The binder covered a surface of homeodomain-only protein formed by two helices and the loop between them, where acidic side chains lay among exposed nonpolar ones. It was a nanobody, and it met this surface with both its framework and its complementarity-determining regions (CDRs). Every structure and outcome described here was computed, and none was measured.

Target sequence: MSTETASGPTEDQVEILEYNFNKVNKHPDPTTLCLIAAEAGLSEEETQKWFKQRLAQWRRSEGLPSECRSVTD

Starting nanobody, numbered sequentially like the target rather than by an antibody scheme: QVQLVESGGGLVQAGGSLRLSCAASGFTGDVWRMEWYRQAPGKEREAVAAVWIDGHGTRYADSVKGRFTISRDNAKNTVYLQMNSLKPEDTAVYYCNVKVMAHLRRPQNYWGQGTQVTVSA

Structure prediction before any mutation:
Amino acid sequence: MSTETASGPTEDQVEILEYNFNKVNKHPDPTTLCLIAAEAGLSEEETQKWFKQRLAQWRRSEGLPSECRSVTD
Amino acid sequence: QVQLVESGGGLVQAGGSLRLSCAASGFTGDVWRMEWYRQAPGKEREAVAAVWIDGHGTRYADSVKGRFTISRDNAKNTVYLQMNSLKPEDTAVYYCNVKVMAHLRRPQNYWGQGTQVTVSA
Repeated sequence: MSTETASGPTEDQVEILEYNFNKVNKHPDPTTLCLIAAEAGLSEEETQKWFKQRLAQWRRSEGLPSECRSVTD
Repeated sequence: QVQLVESGGGLVQAGGSLRLSCAASGFTGDVWRMEWYRQAPGKEREAVAAVWIDGHGTRYADSVKGRFTISRDNAKNTVYLQMNSLKPEDTAVYYCNVKVMAHLRRPQNYWGQGTQVTVSA
């Protein structure tokens, strides 16, 4: 079923986002997020949404809480 | 072969200045963006500054605005980071990143090996 809201990052955009998630920062600050968004060709809002969801996903696969408190304070 | 050579790091007293350089060679695509990142102990890598080639300007992290300046020598494919009014919290390994637009849709990323900047109190 094709959805009317099947917007979202393309496969190429997801590859860029995955690269940055794995190699740069899993919870980027606003400046890093801005640069990632420009690289992927996405809005900052779309990029932030993706990173939030991806981080929660990653935490579940690692057996961690879905929201991380500062663990390196 | 693509090579990024960083230089200019070192030990400096708080309030001092350093100038980092990153010379990029060996790529055949068009440079789209050149960037400096840093990584302090126990932290993830964060963007410090970026410069777009033609028409997009520069971007700085809030923590470095007014103190750091990114610049580029187009003829040499070299990016610089002038760091003034350095603080101990600027202590980190600084990495050069060059994004090259060789094909549609996805820039290729090249990273330097990092150069240590240590700012003593």

In the starting model, CDR3 lay against the target's Asp12, Glu15, Ile16, Tyr19 and Glu39. Framework residues followed the target from Val24 to Thr32, while CDR1 and CDR2 gathered around its Leu35. Each variant of the nanobody was compared with the parent sequence, meaning the best design up to that point.

The first variant, I53D+K99R, changed Ile53 in CDR2, which had no steady contact with the target, and Lys99 in CDR3, which packed against the target's Glu39 and formed a salt bridge with it. The modelled interface deteriorated sharply, and no reliable binding pose emerged. Arginine kept the positive charge, so its bulkier tip may have fitted badly, but the new aspartate could equally have been responsible.

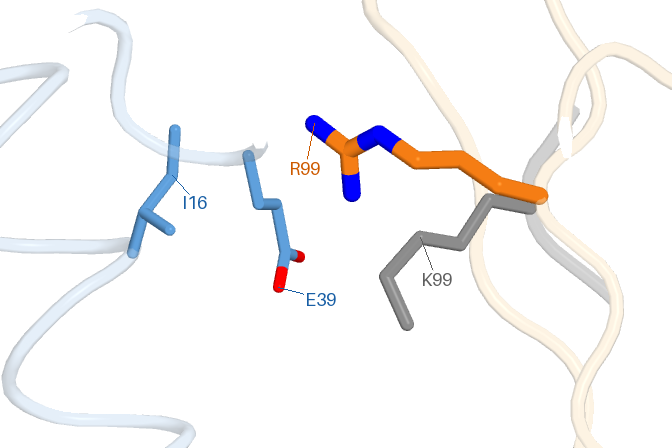
K99R near the target's Ile16 and Glu39, with the variant laid onto the parent's pose; in close-ups the old side chain is gray, the new one orange and the target's residues blue. These views use one predicted model apiece and draw its polar contacts as dashes; the text counts only contacts that most of the models share.

A47M+K99N replaced the same lysine along with framework Ala47, which rested on the target's Thr32 and hydrogen-bonded to it through the backbone. This was a far poorer predicted binder, with no dependable placement on the target. Lost charge at 99 and added bulk at 47 were both plausible causes.

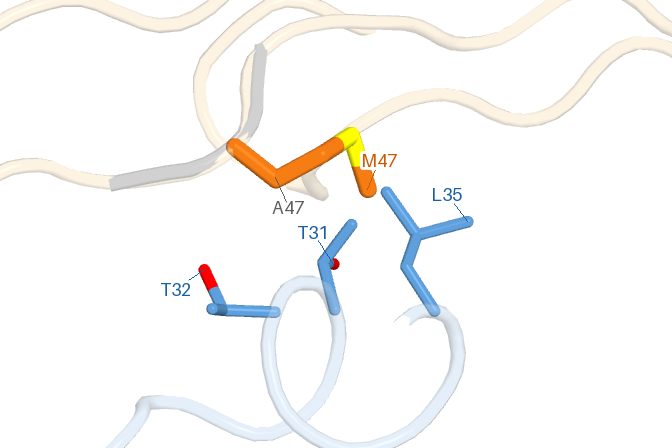
A47M beside the target's Thr31, Thr32 and Leu35, superimposed on the parent's pose.

In A47E, the alanine against the target's Thr32 was changed alone. Predicted binding became much weaker, and the pose was left uncertain. Glutamate probably needed more room than the site offered, and it brought a negative charge close to the target's Asp29.

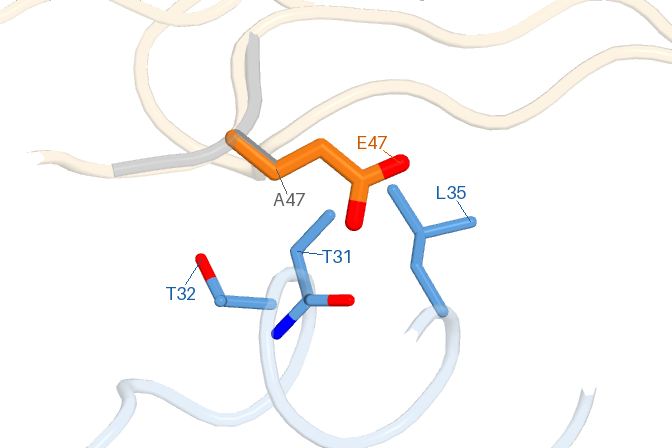
A47E overlaid on the parent's pose, with the target's Thr31, Thr32 and Leu35.

K99L put leucine in place of the lysine paired with the target's Glu39. The modelled interaction got much weaker, and the complex could not be placed with confidence. Leucine can mimic the nonpolar stem of lysine but cannot pair with a carboxylate, which suggested that the charged tip mattered.

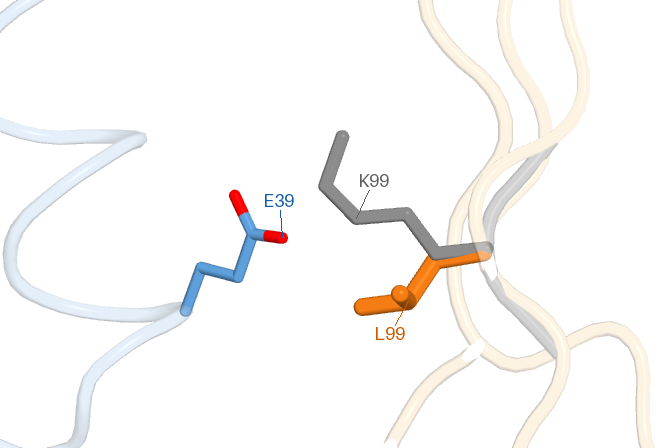
K99L and the target's Glu39, with the variant set onto the parent's pose.

W52Y+R105E altered Trp52 in CDR2, which lay on the target's Leu35, and Arg105 in CDR3, which packed against its Asp12 in a salt bridge. The variant was predicted to bind far more weakly and had no trustworthy pose. Glutamate would be expected to repel Asp12, and tyrosine offers less surface to cover a leucine, but the two effects could not be separated.

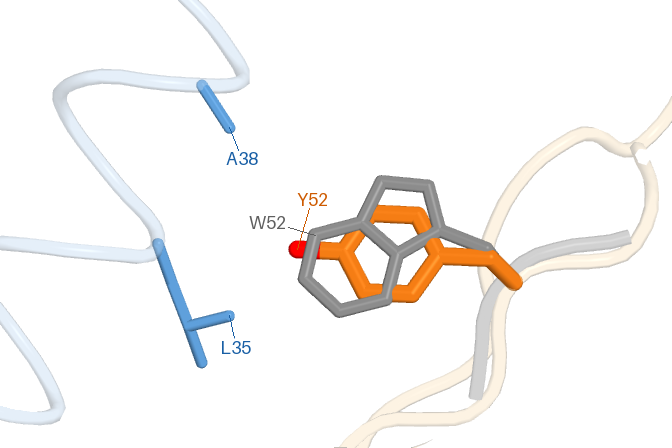
W52Y near the target's Leu35 and Ala38, superimposed on the parent's pose.

With A47T, a branched side chain replaced the methyl group resting on the target's Thr32. The modelled interface deteriorated markedly. Threonine kept the backbone hydrogen bond, added a side-chain one to Thr32 and also packed on the target's Thr31 and Leu35, while the binder's Ala61 lost its hold on Thr31. The extra contacts may have come at the cost of a close fit nearby.

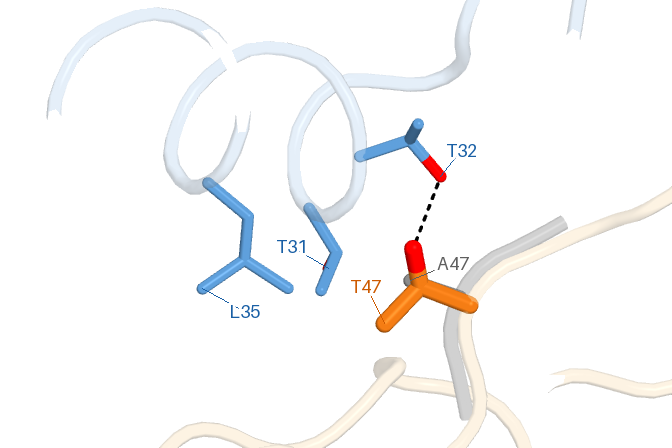
A47T among the target's Thr31, Thr32 and Leu35.

R105V+N109Y changed the arginine paired with the target's Asp12 and also Asn109 of CDR3, which packed on the target's Tyr19 and hydrogen-bonded to its Glu39. A much poorer predicted binder resulted. Valine touched Asp12 without a salt bridge, while tyrosine preserved the asparagine's contacts and added packing on Glu39. The binder's Tyr60 gained a backbone hydrogen bond to the target's Thr31, but its Pro107 and Trp111 lost their packing on Glu39 and Val24, respectively. Either the missing charge or displacement by the larger ring could have contributed.

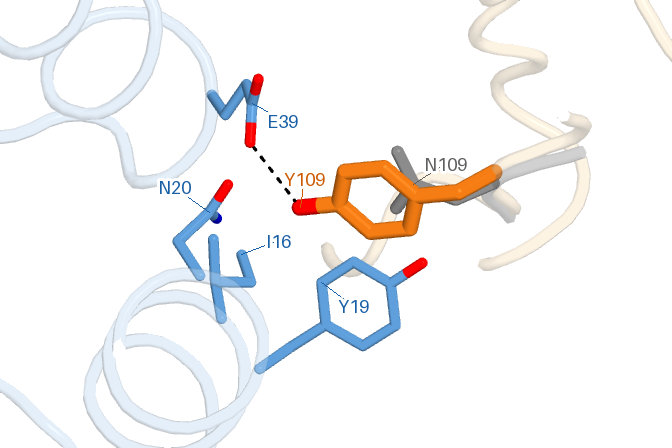
N109Y with the target's Ile16, Tyr19, Asn20 and Glu39.

E46S+R105K replaced framework Glu46, which sat near the like-charged Asp29 of the target, and Arg105, the partner of its Asp12. The modelled interface improved, and this variant became the parent sequence. Serine only grazed the target's Asn25, Asp29 and Thr32, lysine made slight contact with Asp12, and the binder's Ala47 gained packing on the target's Thr31. Relief of repulsion at 46 was a likely explanation, although neither mutation was tested alone.

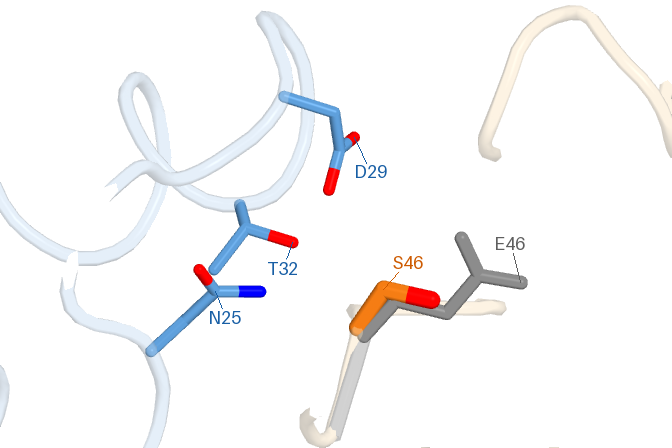
E46S facing the target's Asn25, Asp29 and Thr32.

R106Y+P107N changed adjacent CDR3 residues. In the new parent, Arg106 formed a salt bridge with the target's Glu15 and packed on its Ile16, while Pro107 lay against its Glu39. The modelled interaction weakened greatly. Tyrosine now rested on Glu15 without an opposing charge, and asparagine touched Ile16 instead of Glu39. Losing both a charge and proline's rigidity may have rearranged the loop.

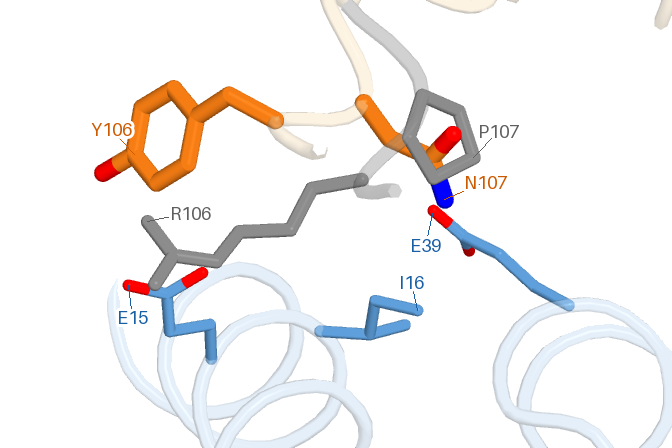
R106Y+P107N with the target's Glu15, Ile16 and Glu39, the parent laid onto the new pose.

A47G+K105R removed the methyl group packed on the target's Thr31 and Thr32 and restored arginine where lysine had brushed its Asp12. The variant was predicted to bind more weakly. Arginine regained the salt bridge, but glycine kept only the backbone hydrogen bond to Thr32, and the binder's Trp52 lost contact with the target's Leu35. The lost packing may have outweighed the recovered ion pair.

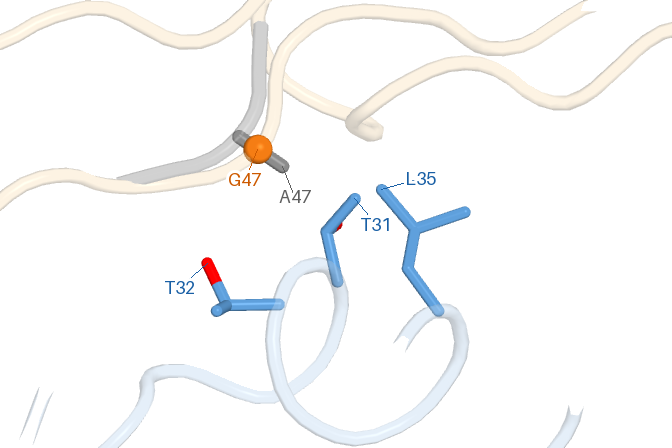
A47G beside the target's Thr31, Thr32 and Leu35.

K105G stripped away a side chain that made only glancing contact with the target's Asp12. The modelled interface deteriorated severely. Glycine had no steady contact, but so small a change in contacts hardly explained the result. Lysine may have supplied longer-range attraction to the acidic helix, or glycine may have loosened CDR3.

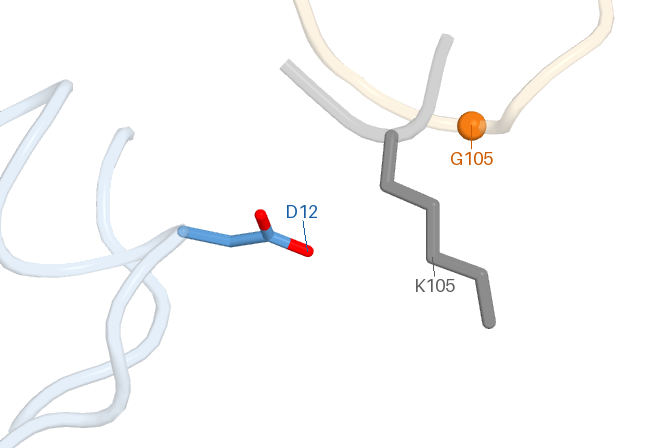
K105G near the target's Asp12.

K99N, this time alone, replaced the lysine that formed the salt bridge with the target's Glu39. It gave a far poorer predicted binder. Asparagine scarcely reached Glu39, and packing on the target's Ile16 passed from the binder's Arg106 to its Pro107. A short, neutral amide apparently could not stand in for a long, charged side chain.

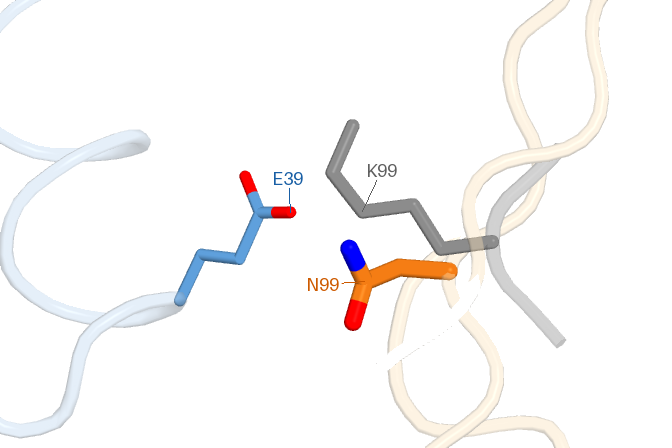
K99N opposite the target's Glu39.

A50L enlarged a CDR2 alanine that packed on the target's Leu35. Predicted binding fell steeply, and no convincing pose was found. With the binder's Arg33, Trp52 and Arg59 already surrounding Leu35, there was probably no space for another leucine.

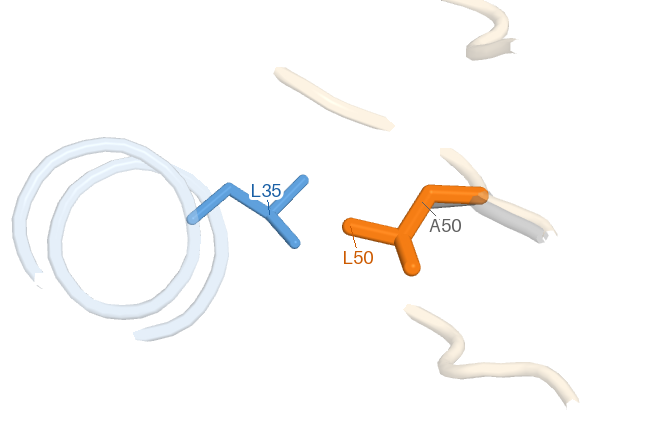
A50L against the target's Leu35, overlaid on the parent's pose.

S46Y placed an aromatic ring where serine had lightly touched the target's Asn25, Asp29 and Thr32. The modelled interaction got stronger, and the variant was carried forward as the parent sequence. Tyrosine packed on Asn25 and Asp29. It seemed to give this loop a broad surface to rest against without bringing back the original glutamate's negative charge.

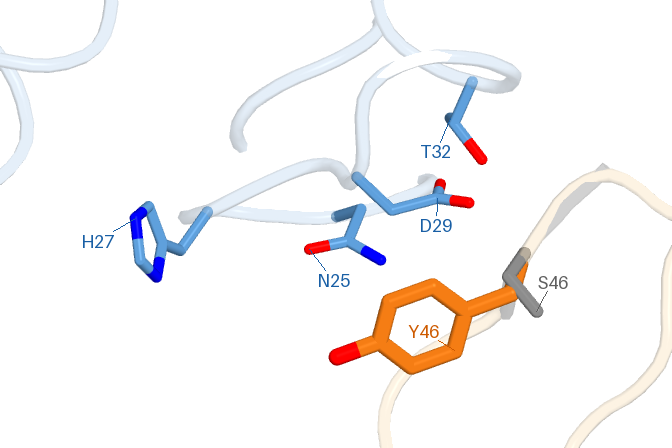
S46Y with the target's Asn25, His27, Asp29 and Thr32.

A47Y+N109V changed the alanine on the target's Thr31 and Thr32 and the asparagine that touched its Tyr19 and Glu39. The variant was predicted to bind much more weakly, and its position on the target was unresolved. A ring at 47 was probably too large, and valine's side chain could not hydrogen-bond to Glu39, so either might have been enough.

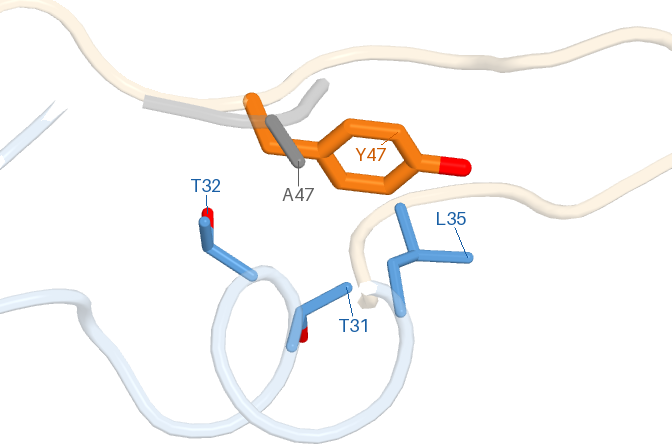
A47Y near the target's Thr31, Thr32 and Leu35.

K99Y exchanged the lysine paired with the target's Glu39 for tyrosine. The modelled interface deteriorated substantially. Tyrosine packed on Glu39 and hydrogen-bonded to it, but in CDR1, Trp32 lost contact with that residue and Arg33 lost both its packing and its hydrogen bond to the target's Leu35. A neutral hydrogen bond seemed a poor substitute for the salt bridge, and the ring may have displaced CDR1.

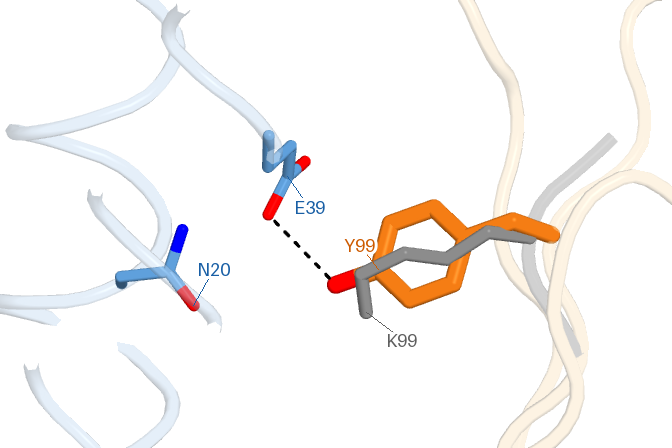
K99Y beside the target's Asn20 and Glu39.

A47T+R106H altered the alanine on the target's Thr31 and Thr32 and the arginine that, in this parent, packed on its Ile16. The modelled interaction became far weaker. Histidine still touched Ile16, and threonine kept its hold on Thr32 and reached Leu35 but not Thr31. The binder's Arg45 lost its backbone hydrogen bond to the target's Val24, while its Tyr46 and Ala61 lost packing on Asn25 and Thr31, respectively. This resembled the earlier effect of A47T, though histidine may have contributed.

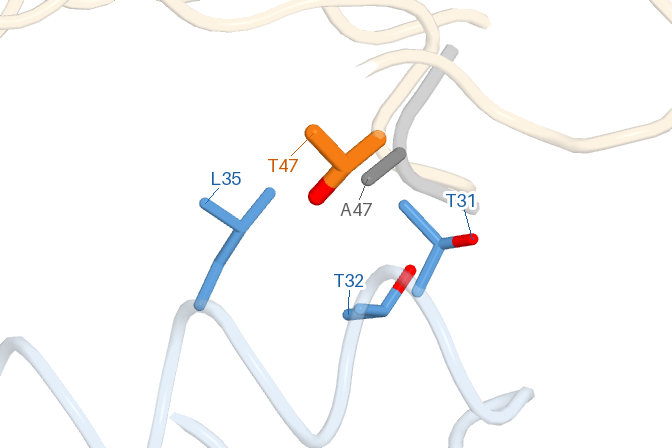
A47T with the target's Thr31, Thr32 and Leu35.

A47S added only a hydroxyl to the alanine packed on the target's Thr31 and Thr32. It was a much poorer predicted binder and yielded no reliable pose. Even a small polar addition appeared to suit this close contact less well than a plain methyl group.

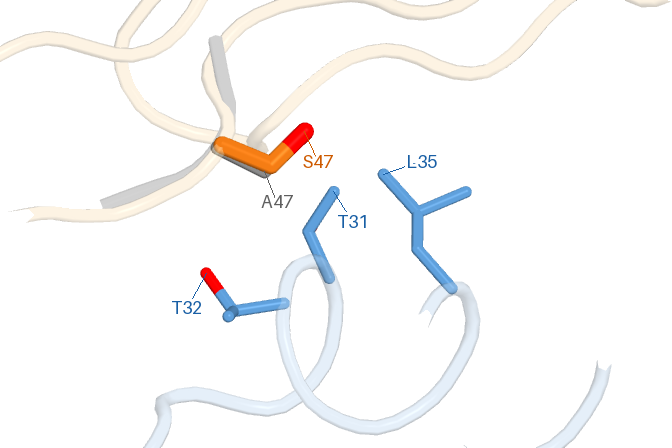
A47S superimposed on the parent's pose, next to the target's Thr31, Thr32 and Leu35.

The best design overall carried E46Y+R105K relative to the start. It was predicted to bind more tightly than the starting nanobody, and its interface was modelled with confidence.

Final sequence: QVQLVESGGGLVQAGGSLRLSCAASGFTGDVWRMEWYRQAPGKERYAVAAVWIDGHGTRYADSVKGRFTISRDNAKNTVYLQMNSLKPEDTAVYYCNVKVMAHLKRPQNYWGQGTQVTVSA

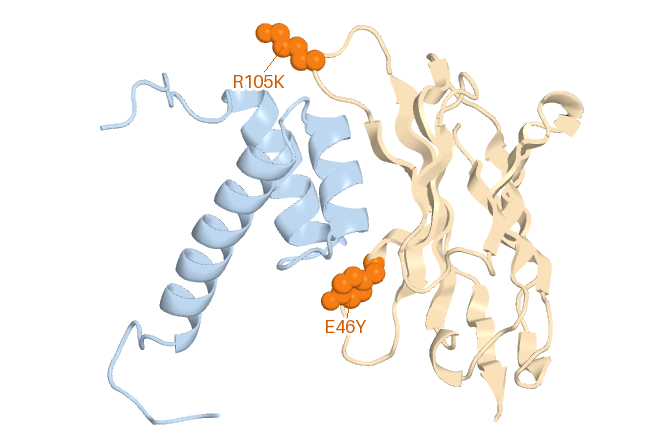
The whole final complex, with the target pale blue, the binder pale orange and the side chains that differ from the start as orange spheres.

The predictions favored a binder that met the target's acidic residues with positive charge and stayed compact against its Thr31, Thr32 and Leu35. Lys99 was preferred opposite the target's Glu39, where neutral replacements all fared badly and arginine was tried only with another mutation. Lys105 and Arg106 suited the helix bearing the target's Asp12, Glu15 and Ile16, although neither held a steady salt bridge in the final model. Pro107, Asn109 and Trp52 were best retained, on evidence from paired mutations only. The binder's Tyr37, Arg45 and Trp111 covered the target's Val24, and its Trp32 and Arg33 met Glu39 and Leu35, but none of these was varied.

At binder positions 47 and 50 the predictions favored alanine, with no replacement helping at 47 and leucine poorly tolerated at 50. Added bulk was rewarded at 46, where a neutral aromatic ring packed on the target's Asn25 and Asp29. The changes to avoid were acidic side chains facing the target's acids, loss of positive charge in CDR3, and new contacts gained at the expense of neighboring ones.